# Mutating a nanobody against an HMA domain-containing protein

The target was an HMA domain-containing protein from Chitinophagaceae.

Target sequence: MHILVFKTNLEDMGLVHHAGRLLNPMSGIHRWNVDLHDNDNILRIEADLLVSPRQVEHLLQSAGFECEELAD

Starting nanobody, numbered sequentially along the chain: EVQLLESGGGEVQPGGSLRLSCAASGFISSIIAMYWYRQAPGKQREWVSTIFDDGGTRYAESVKGRFTISRDNAKNTLYLQMSSLRAEDTAVYYCATMSYDSGSENPGELYLYWGQGTLVTVKP

The predicted pose of the binder on its target:
């Protein structure tokens, strides 16, 4: 299991709810949250090692959200 | 496992309206979101709108207030009602779906299915 961290534009609970419709069914994601008080709206995901940051990025981007992995 | 067929494209004058349709068939119970995209000549394909499995919608800023995405669950058909059309809306419009294949060896694999596209031309 590893932690994936992304900069997003999920700036309110409505956008977070819609992103959740995409994230919740994704096999291998165990938990996730969004920091709504952060200007970058950081999305933190606890996931199986086979879940790649590119999968998460493509999933959210396909629905018109911004999502970019943060470098360590 | 999902087949998509768009229709409703054509020529229209500026300020006009069109309604695009996208009939979905195959394994449609796994669809979690449906999308409209468009690709203008010489440009990259761009996201236009999303409808989620709970009925929530999102729109690109360039079309907000002019386009409406909807779906008819009884007919498994996605719609895009376009109004106040402008020359910059000229593009091939694509229907797309995001789905999970629950019968796959790799549960949670994401599948993005595309339709063939339908051309919308707004005369200058």
């Amino acid at each position: 299991m590893h932690i994936l961290v992304f900069k997003t534009n999920l700036e309110d609970m409505g956008l977070v709810h819609h992103a959740g419709r995409l994230l919740n069914p994704m096999s291998g994601i165990h938990r996730w949250n969004v920091d709504l008080h952060d200007n970058d709206n950081i999305l933190r995901i606890e996931a199986d090692l086979l879940v790649s940051p590119r999968q998460v990025e493509h999933l959210l981007q396909s629905a018109g959200f911004e999502c970019e992995e943060l470098a360590d | 496992e999902v087949q998509l067929l768009e229709s409703g494209g054509g020529e229209v004058q500026p300020g006009g309206s069109l309604r695009l349709s996208c009939a979905a068939s195959g394994f449609i119970s796994s669809i979690i979101a449906m999308y409209w995209y468009r690709q203008a000549p010489g440009k990259q394909r761009e996201w236009v709108s999303t409808i989620f499995d709970d009925g929530g919608t999102r729109y690109a800023e360039s079309v907000k207030g002019r386009f409406t995405i909807s779906r008819d669950n009884a007919k498994n058909t996605l719609y895009l009602q376009m109004s106040s059309l402008r020359a910059e809306d000229t593009a091939v419009y694509y229907c797309a779906t995001m789905s999970y294949d629950s019968g796959s060896e790799n549960p949670g694999e994401l599948y993005l299915y595309w339709g063939q596209g339908t051309l919308v031309t707004v005369k200058p």

All structures and binding effects described here were computed, and none was measured.

Variant 1. Three binder mutations, aspartate 54 to arginine and threonine 57 to tyrosine in CDR2 and leucine 110 to phenylalanine in CDR3, were strongly disfavored by the calculation relative to the start. Asp54 had hydrogen-bonded to target His17 and rested against target Arg21, Thr57 had grazed target His18, and Leu110 had packed against target Met26 and Leu59. An arginine beside target Arg21 may have caused charge repulsion, but the variant could not be placed reliably, and no single mutation could be blamed.

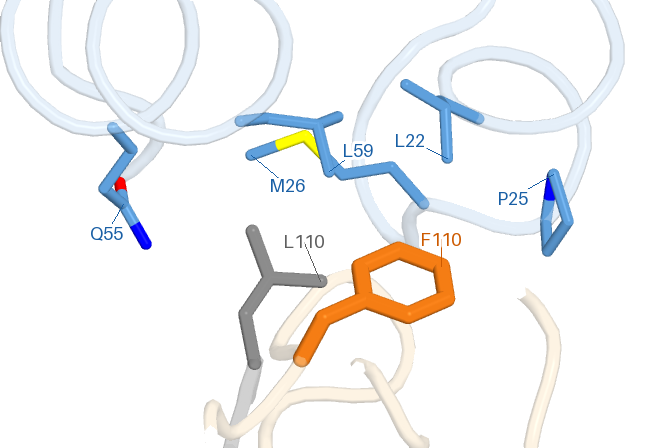
Leucine 110 to phenylalanine, overlaid on the earlier pose, with the old side chain gray, the new one orange and target residues including Met26 and Leu59 blue. The close-ups each come from a single predicted structure, whose polar contacts are dashed; a bond that most other predictions lack is treated as absent in the text.

Variant 2. Alanine 33 to tyrosine and tyrosine 35 to isoleucine in CDR1, with phenylalanine 52 to tyrosine in CDR2, scored far below the current lead, still the starting design. Ala33 had only brushed target Leu22, whereas Tyr35 had engaged target Ser62 and Ala63. Phe52 had sat among target His18, Arg21, Leu22, Ala63 and Phe65. Disturbing two well-connected aromatic residues was plausibly costly, although the new contacts remained uncertain.

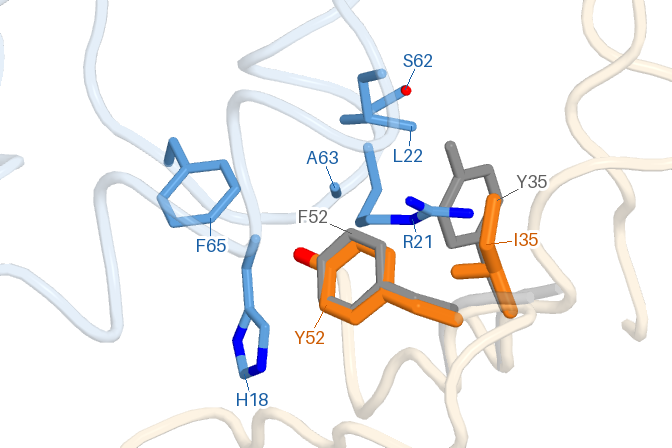
Phenylalanine 52 to tyrosine and tyrosine 35 to isoleucine, overlaid on the earlier pose near target Leu22, Ser62 and Phe65.

Variant 3. On its own, tyrosine 35 to serine was predicted to destabilize the complex severely. The tyrosine had hydrogen-bonded to target Ser62 while lying against both that residue and target Ala63. No dependable model emerged for the serine. It kept a hydroxyl group, but probably lacked the reach to make the same bond and the bulk to cover the same surface.

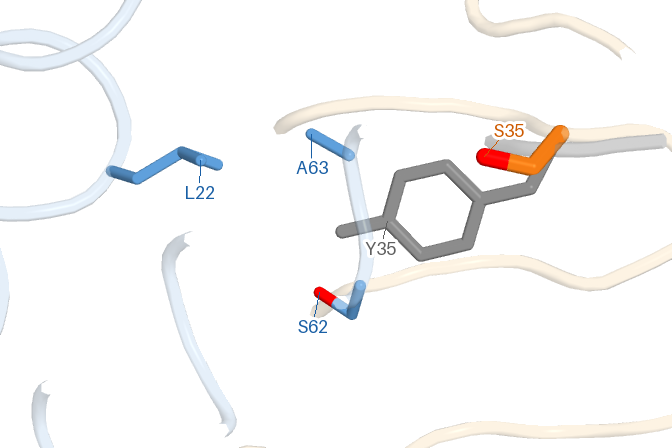
Tyrosine 35 to serine beside target Leu22, Ser62 and Ala63.

Variant 4. Aspartate 54 to tryptophan in CDR2 was computed to be highly unfavorable. The small, negatively charged aspartate had suited its neighbors, target His17 and Arg21, offering a hydrogen bond to one and an opposite charge to the other. The variant had no trustworthy binding geometry, but a large neutral ring was presumably a poor match for this polar spot.

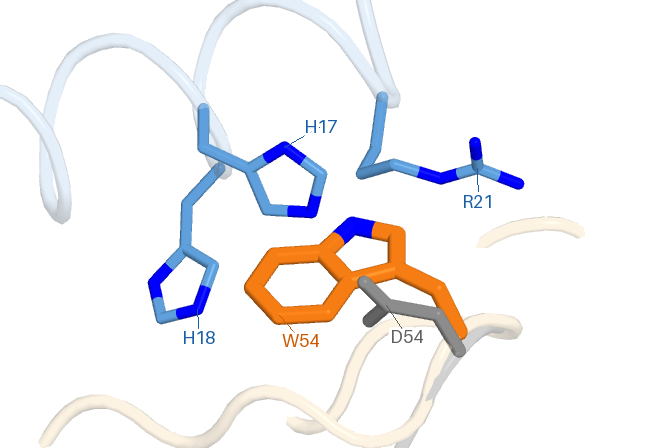
Aspartate 54 to tryptophan, overlaid on the earlier pose near target His17, His18 and Arg21.

Variant 5. Pairing tyrosine 35 to histidine in CDR1 with tyrosine 100 to methionine in CDR3 gave a variant that scored far below the current lead. Tyr100 had hydrogen-bonded to the backbone of target Leu22 and Met26 and leaned on target Pro25 and Met26. Methionine lacked the hydroxyl for such bonds, and histidine may have been too short to reach target Ser62. Without a reliable structure, both explanations stayed tentative.

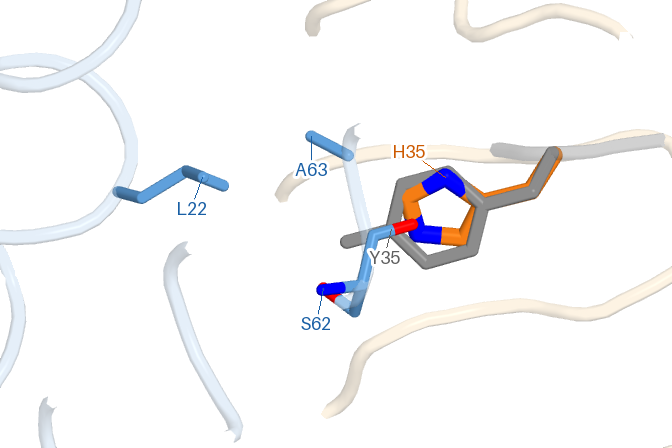
Tyrosine 35 to histidine with target Leu22, Ser62 and Ala63.

Variant 6. Threonine 50 to isoleucine in CDR2 was heavily disfavored by the calculation. Thr50 had made a hydrogen bond to the backbone of target Ala63, and the mutant could not be positioned with confidence. Both side chains branch close to the main chain, but isoleucine is larger and has no hydroxyl. The result suggested that the polar bond, the small size or both mattered here.

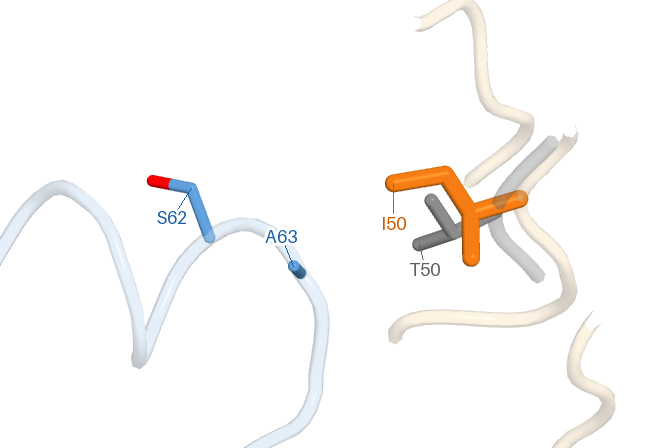
Threonine 50 to isoleucine next to target Ser62 and Ala63.

Variant 7. Together, phenylalanine 52 to leucine and tyrosine 100 to tryptophan were predicted to destabilize the complex greatly. Leucine could not offer the flat ring that had lain among target His18, Leu22 and Phe65, while tryptophan changed the shape and hydrogen-bonding group next to target Pro25 and Met26. Either might have been responsible, and the modelling gave no credible replacement contacts.

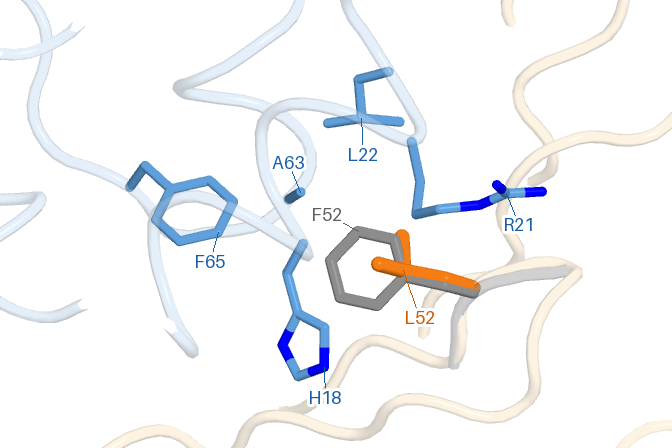
Phenylalanine 52 to leucine, overlaid on the earlier pose near target His18, Leu22 and Phe65.

Variant 8. Two CDR2 mutations, threonine 50 to valine and phenylalanine 52 to tyrosine, were computed to be very unfavorable. The first removed the hydroxyl that had bonded to the backbone of target Ala63, and the second added one in the largely nonpolar patch around target Leu22 and Phe65. No convincing arrangement was found. Since both roughly preserved shape, the placement of polar groups may have been the problem.

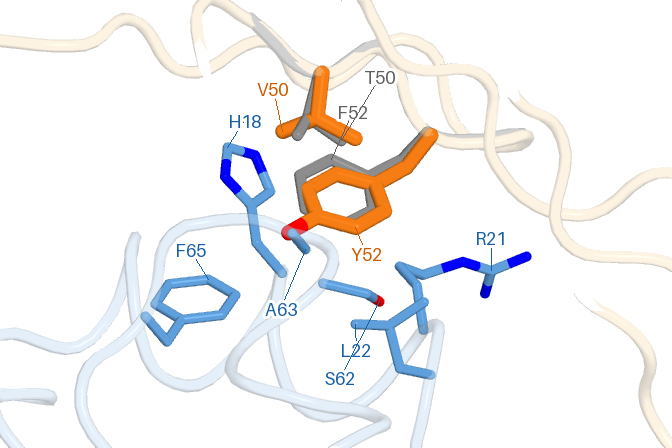
Phenylalanine 52 to tyrosine and threonine 50 to valine, overlaid on the earlier pose near target Leu22, Ala63 and Phe65.

Variant 9. Leucine 110 to threonine in CDR3 scored above the starting design and became the current lead. Leucine had packed against target Met26 and Leu59, whereas threonine only skimmed target His58 and Leu59. Elsewhere in the loop, binder Pro107 gained contact with target Leu50, and the backbone of binder Gly108 formed a hydrogen bond to target Gln55. In this version of CDR3, the smaller residue may have let the loop settle differently, offsetting the lost packing.

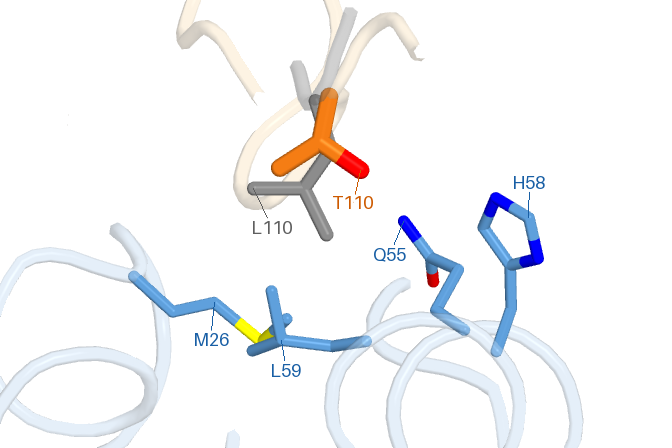
Leucine 110 to threonine among target Met26, Gln55, His58 and Leu59.

Variant 10. With Thr110 carried forward, phenylalanine 52 to serine and glycine 56 to serine in CDR2 were strongly disfavored by the calculation. Phe52 had bridged the target's helical stretches around Leu22 and Ala63, while Gly56 had scarcely reached target His18. Loss of the ring seemed the likelier cause, but the mutations were not tested separately and the variant's placement was uncertain.

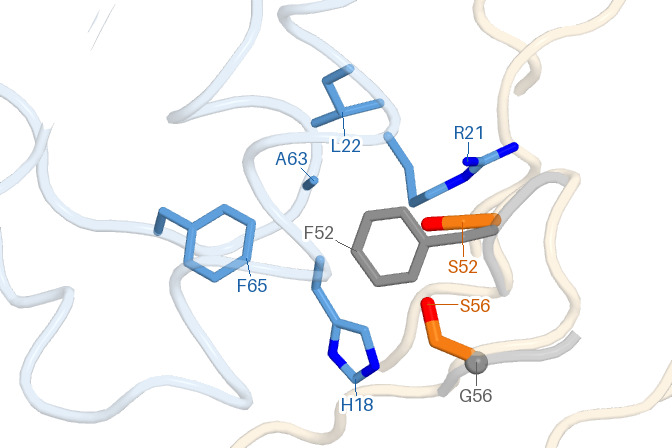
Phenylalanine 52 to serine and glycine 56 to serine, overlaid on the earlier pose near target His18, Arg21 and Leu22.

Variant 11. For phenylalanine 52 to tryptophan plus arginine 58 to phenylalanine, both in CDR2, the prediction was a much less stable complex. Arg58 had hydrogen-bonded to the backbone of target Ala63 and Gly64 and lain against target Leu15 and Phe65. A phenylalanine side chain could not donate those bonds, and tryptophan may have overfilled the space used by Phe52. There was no dependable structure to distinguish these possibilities.

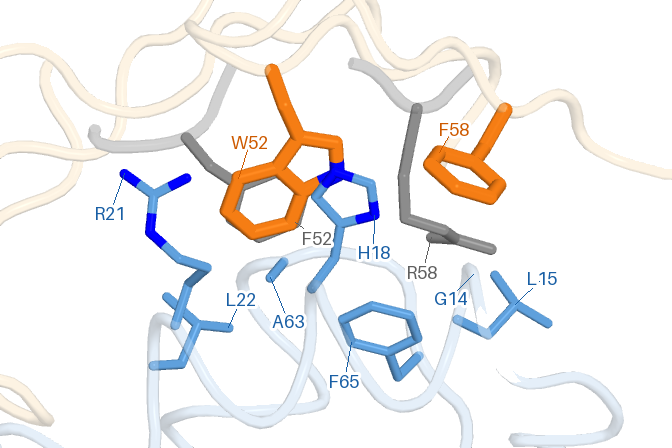
Phenylalanine 52 to tryptophan and arginine 58 to phenylalanine with target Leu15, His18, Ala63 and Phe65.

Variant 12. The single mutation phenylalanine 52 to histidine scored far below the current lead. The phenyl ring had contacted target His18, Arg21, Leu22, Ala63 and Phe65, and the histidine's contacts could not be established. Histidine is also flat and aromatic, but smaller and more polar, so this site appeared to need the size and hydrophobicity of phenylalanine as well as a ring.

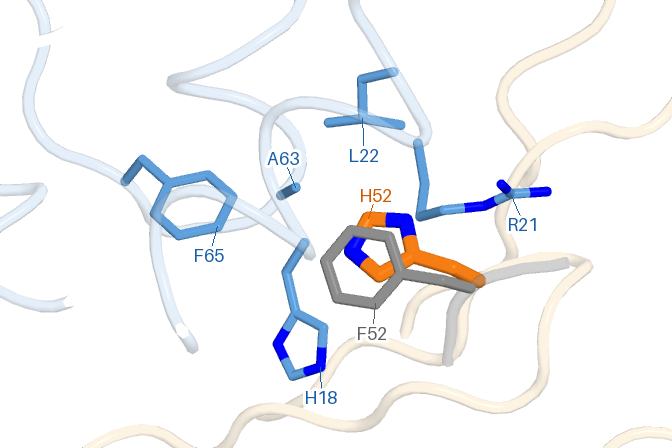
Phenylalanine 52 to histidine, overlaid on the earlier pose near target His18, Leu22 and Phe65.

Variant 13. Aspartate 54 to threonine in CDR2, combined with proline 107 to histidine in CDR3, was computed to be highly unfavorable. In the current lead, Asp54 made a salt bridge with target Arg21 and a hydrogen bond to target His17, while Pro107 rested on target Ser27 and Leu50. The variant yielded no reliable complex. Removing the negative charge, loosening the loop or both could have accounted for the result.

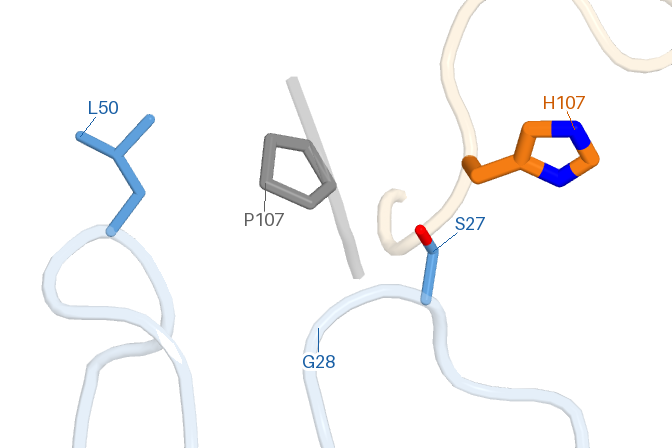
Proline 107 to histidine, overlaid on the earlier pose near target Ser27, Gly28 and Leu50.

Variant 14. Tyrosine 100 to arginine in CDR3 scored about level with the current lead and was not adopted. The tyrosine's hydrogen bonds to the backbone of target Leu22 and Met26 disappeared, and arginine made only glancing contact with target Pro25. However, binder Ile32 now packed against that proline, and the backbone of binder Gly108 bonded to target Ser27. These gains may have balanced the losses.

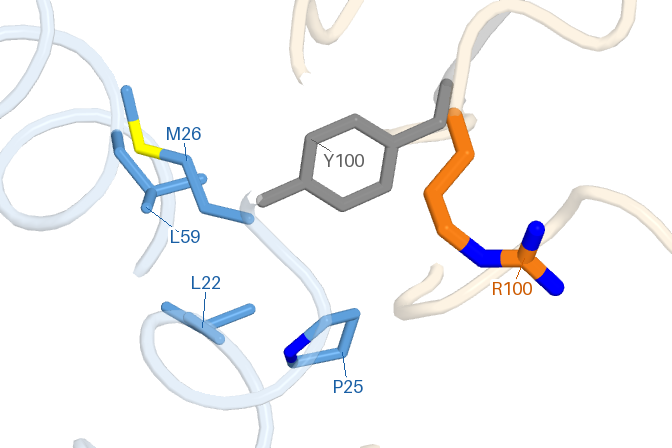
Tyrosine 100 to arginine beside target Leu22, Pro25 and Met26.

Variant 15. At the same position, tyrosine 100 to glycine was disfavored by the calculation. Glycine made no lasting contact with the target, and binder Gly108 lost its hydrogen bond to target Gln55, although binder Ile32 again gained contact with target Pro25. Since arginine had been tolerated, the cost probably came from having no side chain at all, which could have left a gap or made the loop too flexible.

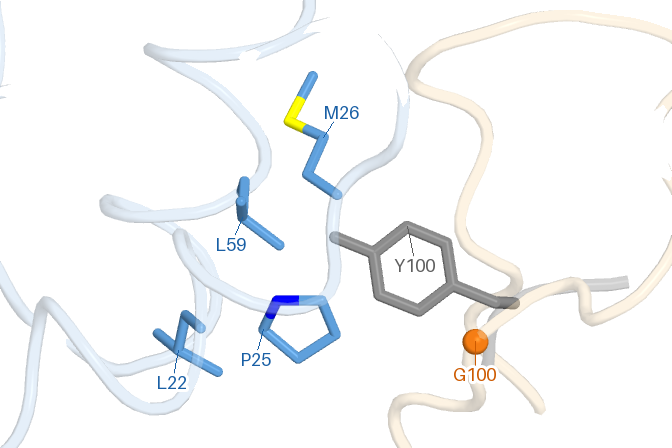
Tyrosine 100 to glycine beside target Leu22, Pro25 and Met26.

Variant 16. Tyrosine 100 to arginine with glutamate 109 to glycine, both in CDR3, was predicted to stabilize the complex, and the pair entered the current lead. Arg100 packed against target Pro25 and hydrogen-bonded to its backbone, replacing the tyrosine's contacts. Binder residue 109 only brushed target Gln55 before and after, and the bond from binder Gly108 to that glutamine was lost. Comparison with variant 14 pointed to Gly109 as the helpful change, at least alongside Arg100. Its own contacts did not explain the gain, though removing a charge or freeing the backbone may have helped the loop fit.

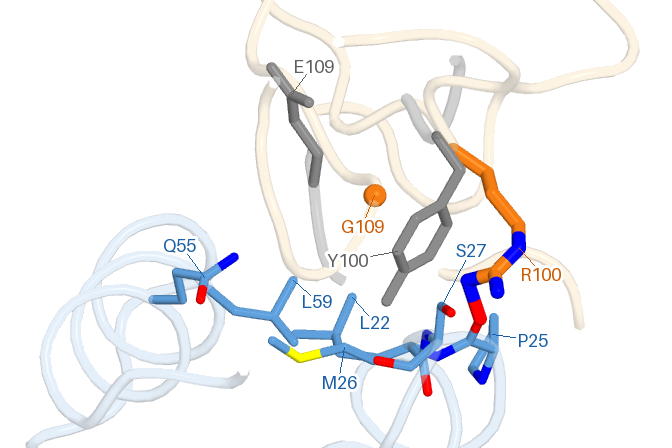
Tyrosine 100 to arginine and glutamate 109 to glycine with target Pro25, Met26, Ser27 and Gln55.

Variant 17. Phenylalanine 52 to tryptophan in CDR2, with methionine 98 to isoleucine and serine 102 to tyrosine in CDR3, scored far below the current lead. Phe52 had occupied its usual patch, Met98 had lain against target Leu59, and Ser102 had had no persistent partner. The new contacts could not be assigned. Tryptophan at position 52 was shared with variant 11, which made crowding a reasonable suspicion, but it was never tested alone.

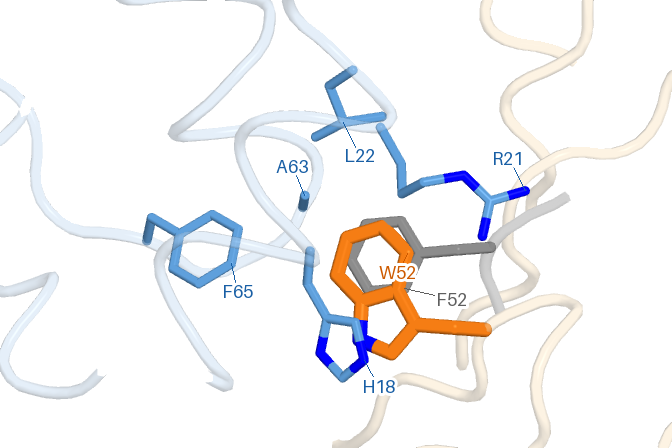
Phenylalanine 52 to tryptophan among target His18, Arg21, Leu22, Ala63 and Phe65.

Variant 18. Arginine 58 to histidine in CDR2, with arginine 100 to leucine and threonine 110 to leucine in CDR3, was favored by the calculation, and all three were kept. His58 lay against target Gly64 and Phe65 without the arginine's hydrogen bond to the Gly64 backbone. Leu100 likewise gave up a bond to target Pro25 and touched it only lightly. Leu110 restored packing against target Met26 and Leu59, where threonine had made little contact. Better nonpolar coverage or reduced positive charge may have outweighed the lost bonds, but no one mutation could be credited.

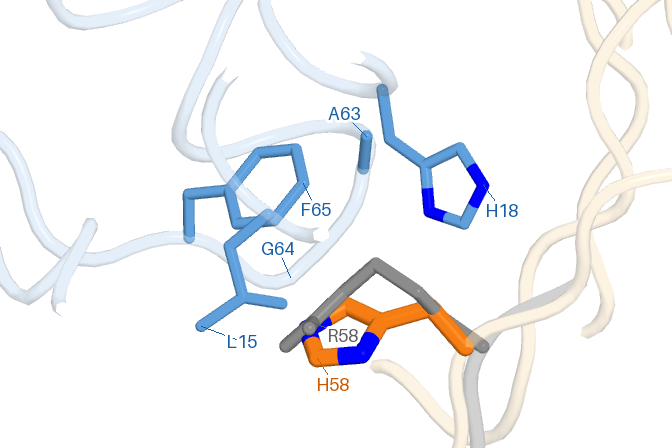
Arginine 58 to histidine near target Leu15, Ala63, Gly64 and Phe65.

Variant 18 was the best design overall and scored far above the start, with moderate confidence in its predicted interface. Its net mutations were arginine 58 to histidine, tyrosine 100 to leucine and glutamate 109 to glycine, since position 110 had returned to leucine.

Final sequence: EVQLLESGGGEVQPGGSLRLSCAASGFISSIIAMYWYRQAPGKQREWVSTIFDDGGTHYAESVKGRFTISRDNAKNTLYLQMSSLRAEDTAVYYCATMSLDSGSENPGGLYLYWGQGTLVTVKP

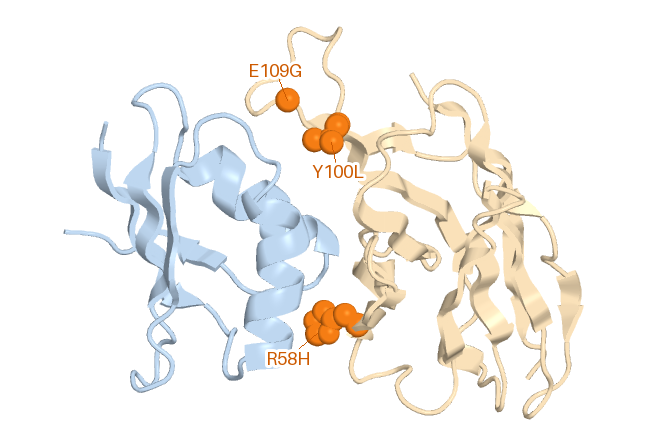
The whole final complex, with the target pale blue, the binder pale orange and the side chains that differ from the start as orange spheres.

The predictions favored a binder that kept Phe52 as a hydrophobic ring against target His18, Arg21, Leu22, Ala63 and Phe65, surrounded by well-placed polar groups. Binder Tyr35 reached target Ser62, the small hydroxyl-bearing Thr50 bonded to the backbone of target Ala63, and the acidic Asp53 and Asp54 met target Arg21 and His17. Framework Tyr37 and Trp47, which were never varied, added bonds to the backbone of target Ser62 and Ala63. Nonpolar binder residues Ile32, Met98 and Leu110 together covered target Leu22, Met26 and Leu59.

The room for predicted improvement lay mainly in CDR3, where glycine was favored at 109 alongside Arg100, position 110 took threonine or leucine depending on the accompanying mutations, and position 100 accepted tyrosine, arginine or leucine. In CDR2, position 58 accepted histidine in combination. The clearest changes to avoid, according to the calculations, were serine at 35, isoleucine at 50, histidine at 52, tryptophan at 54 and, less severely, glycine at 100. Every variant that replaced Phe52 was strongly disfavored.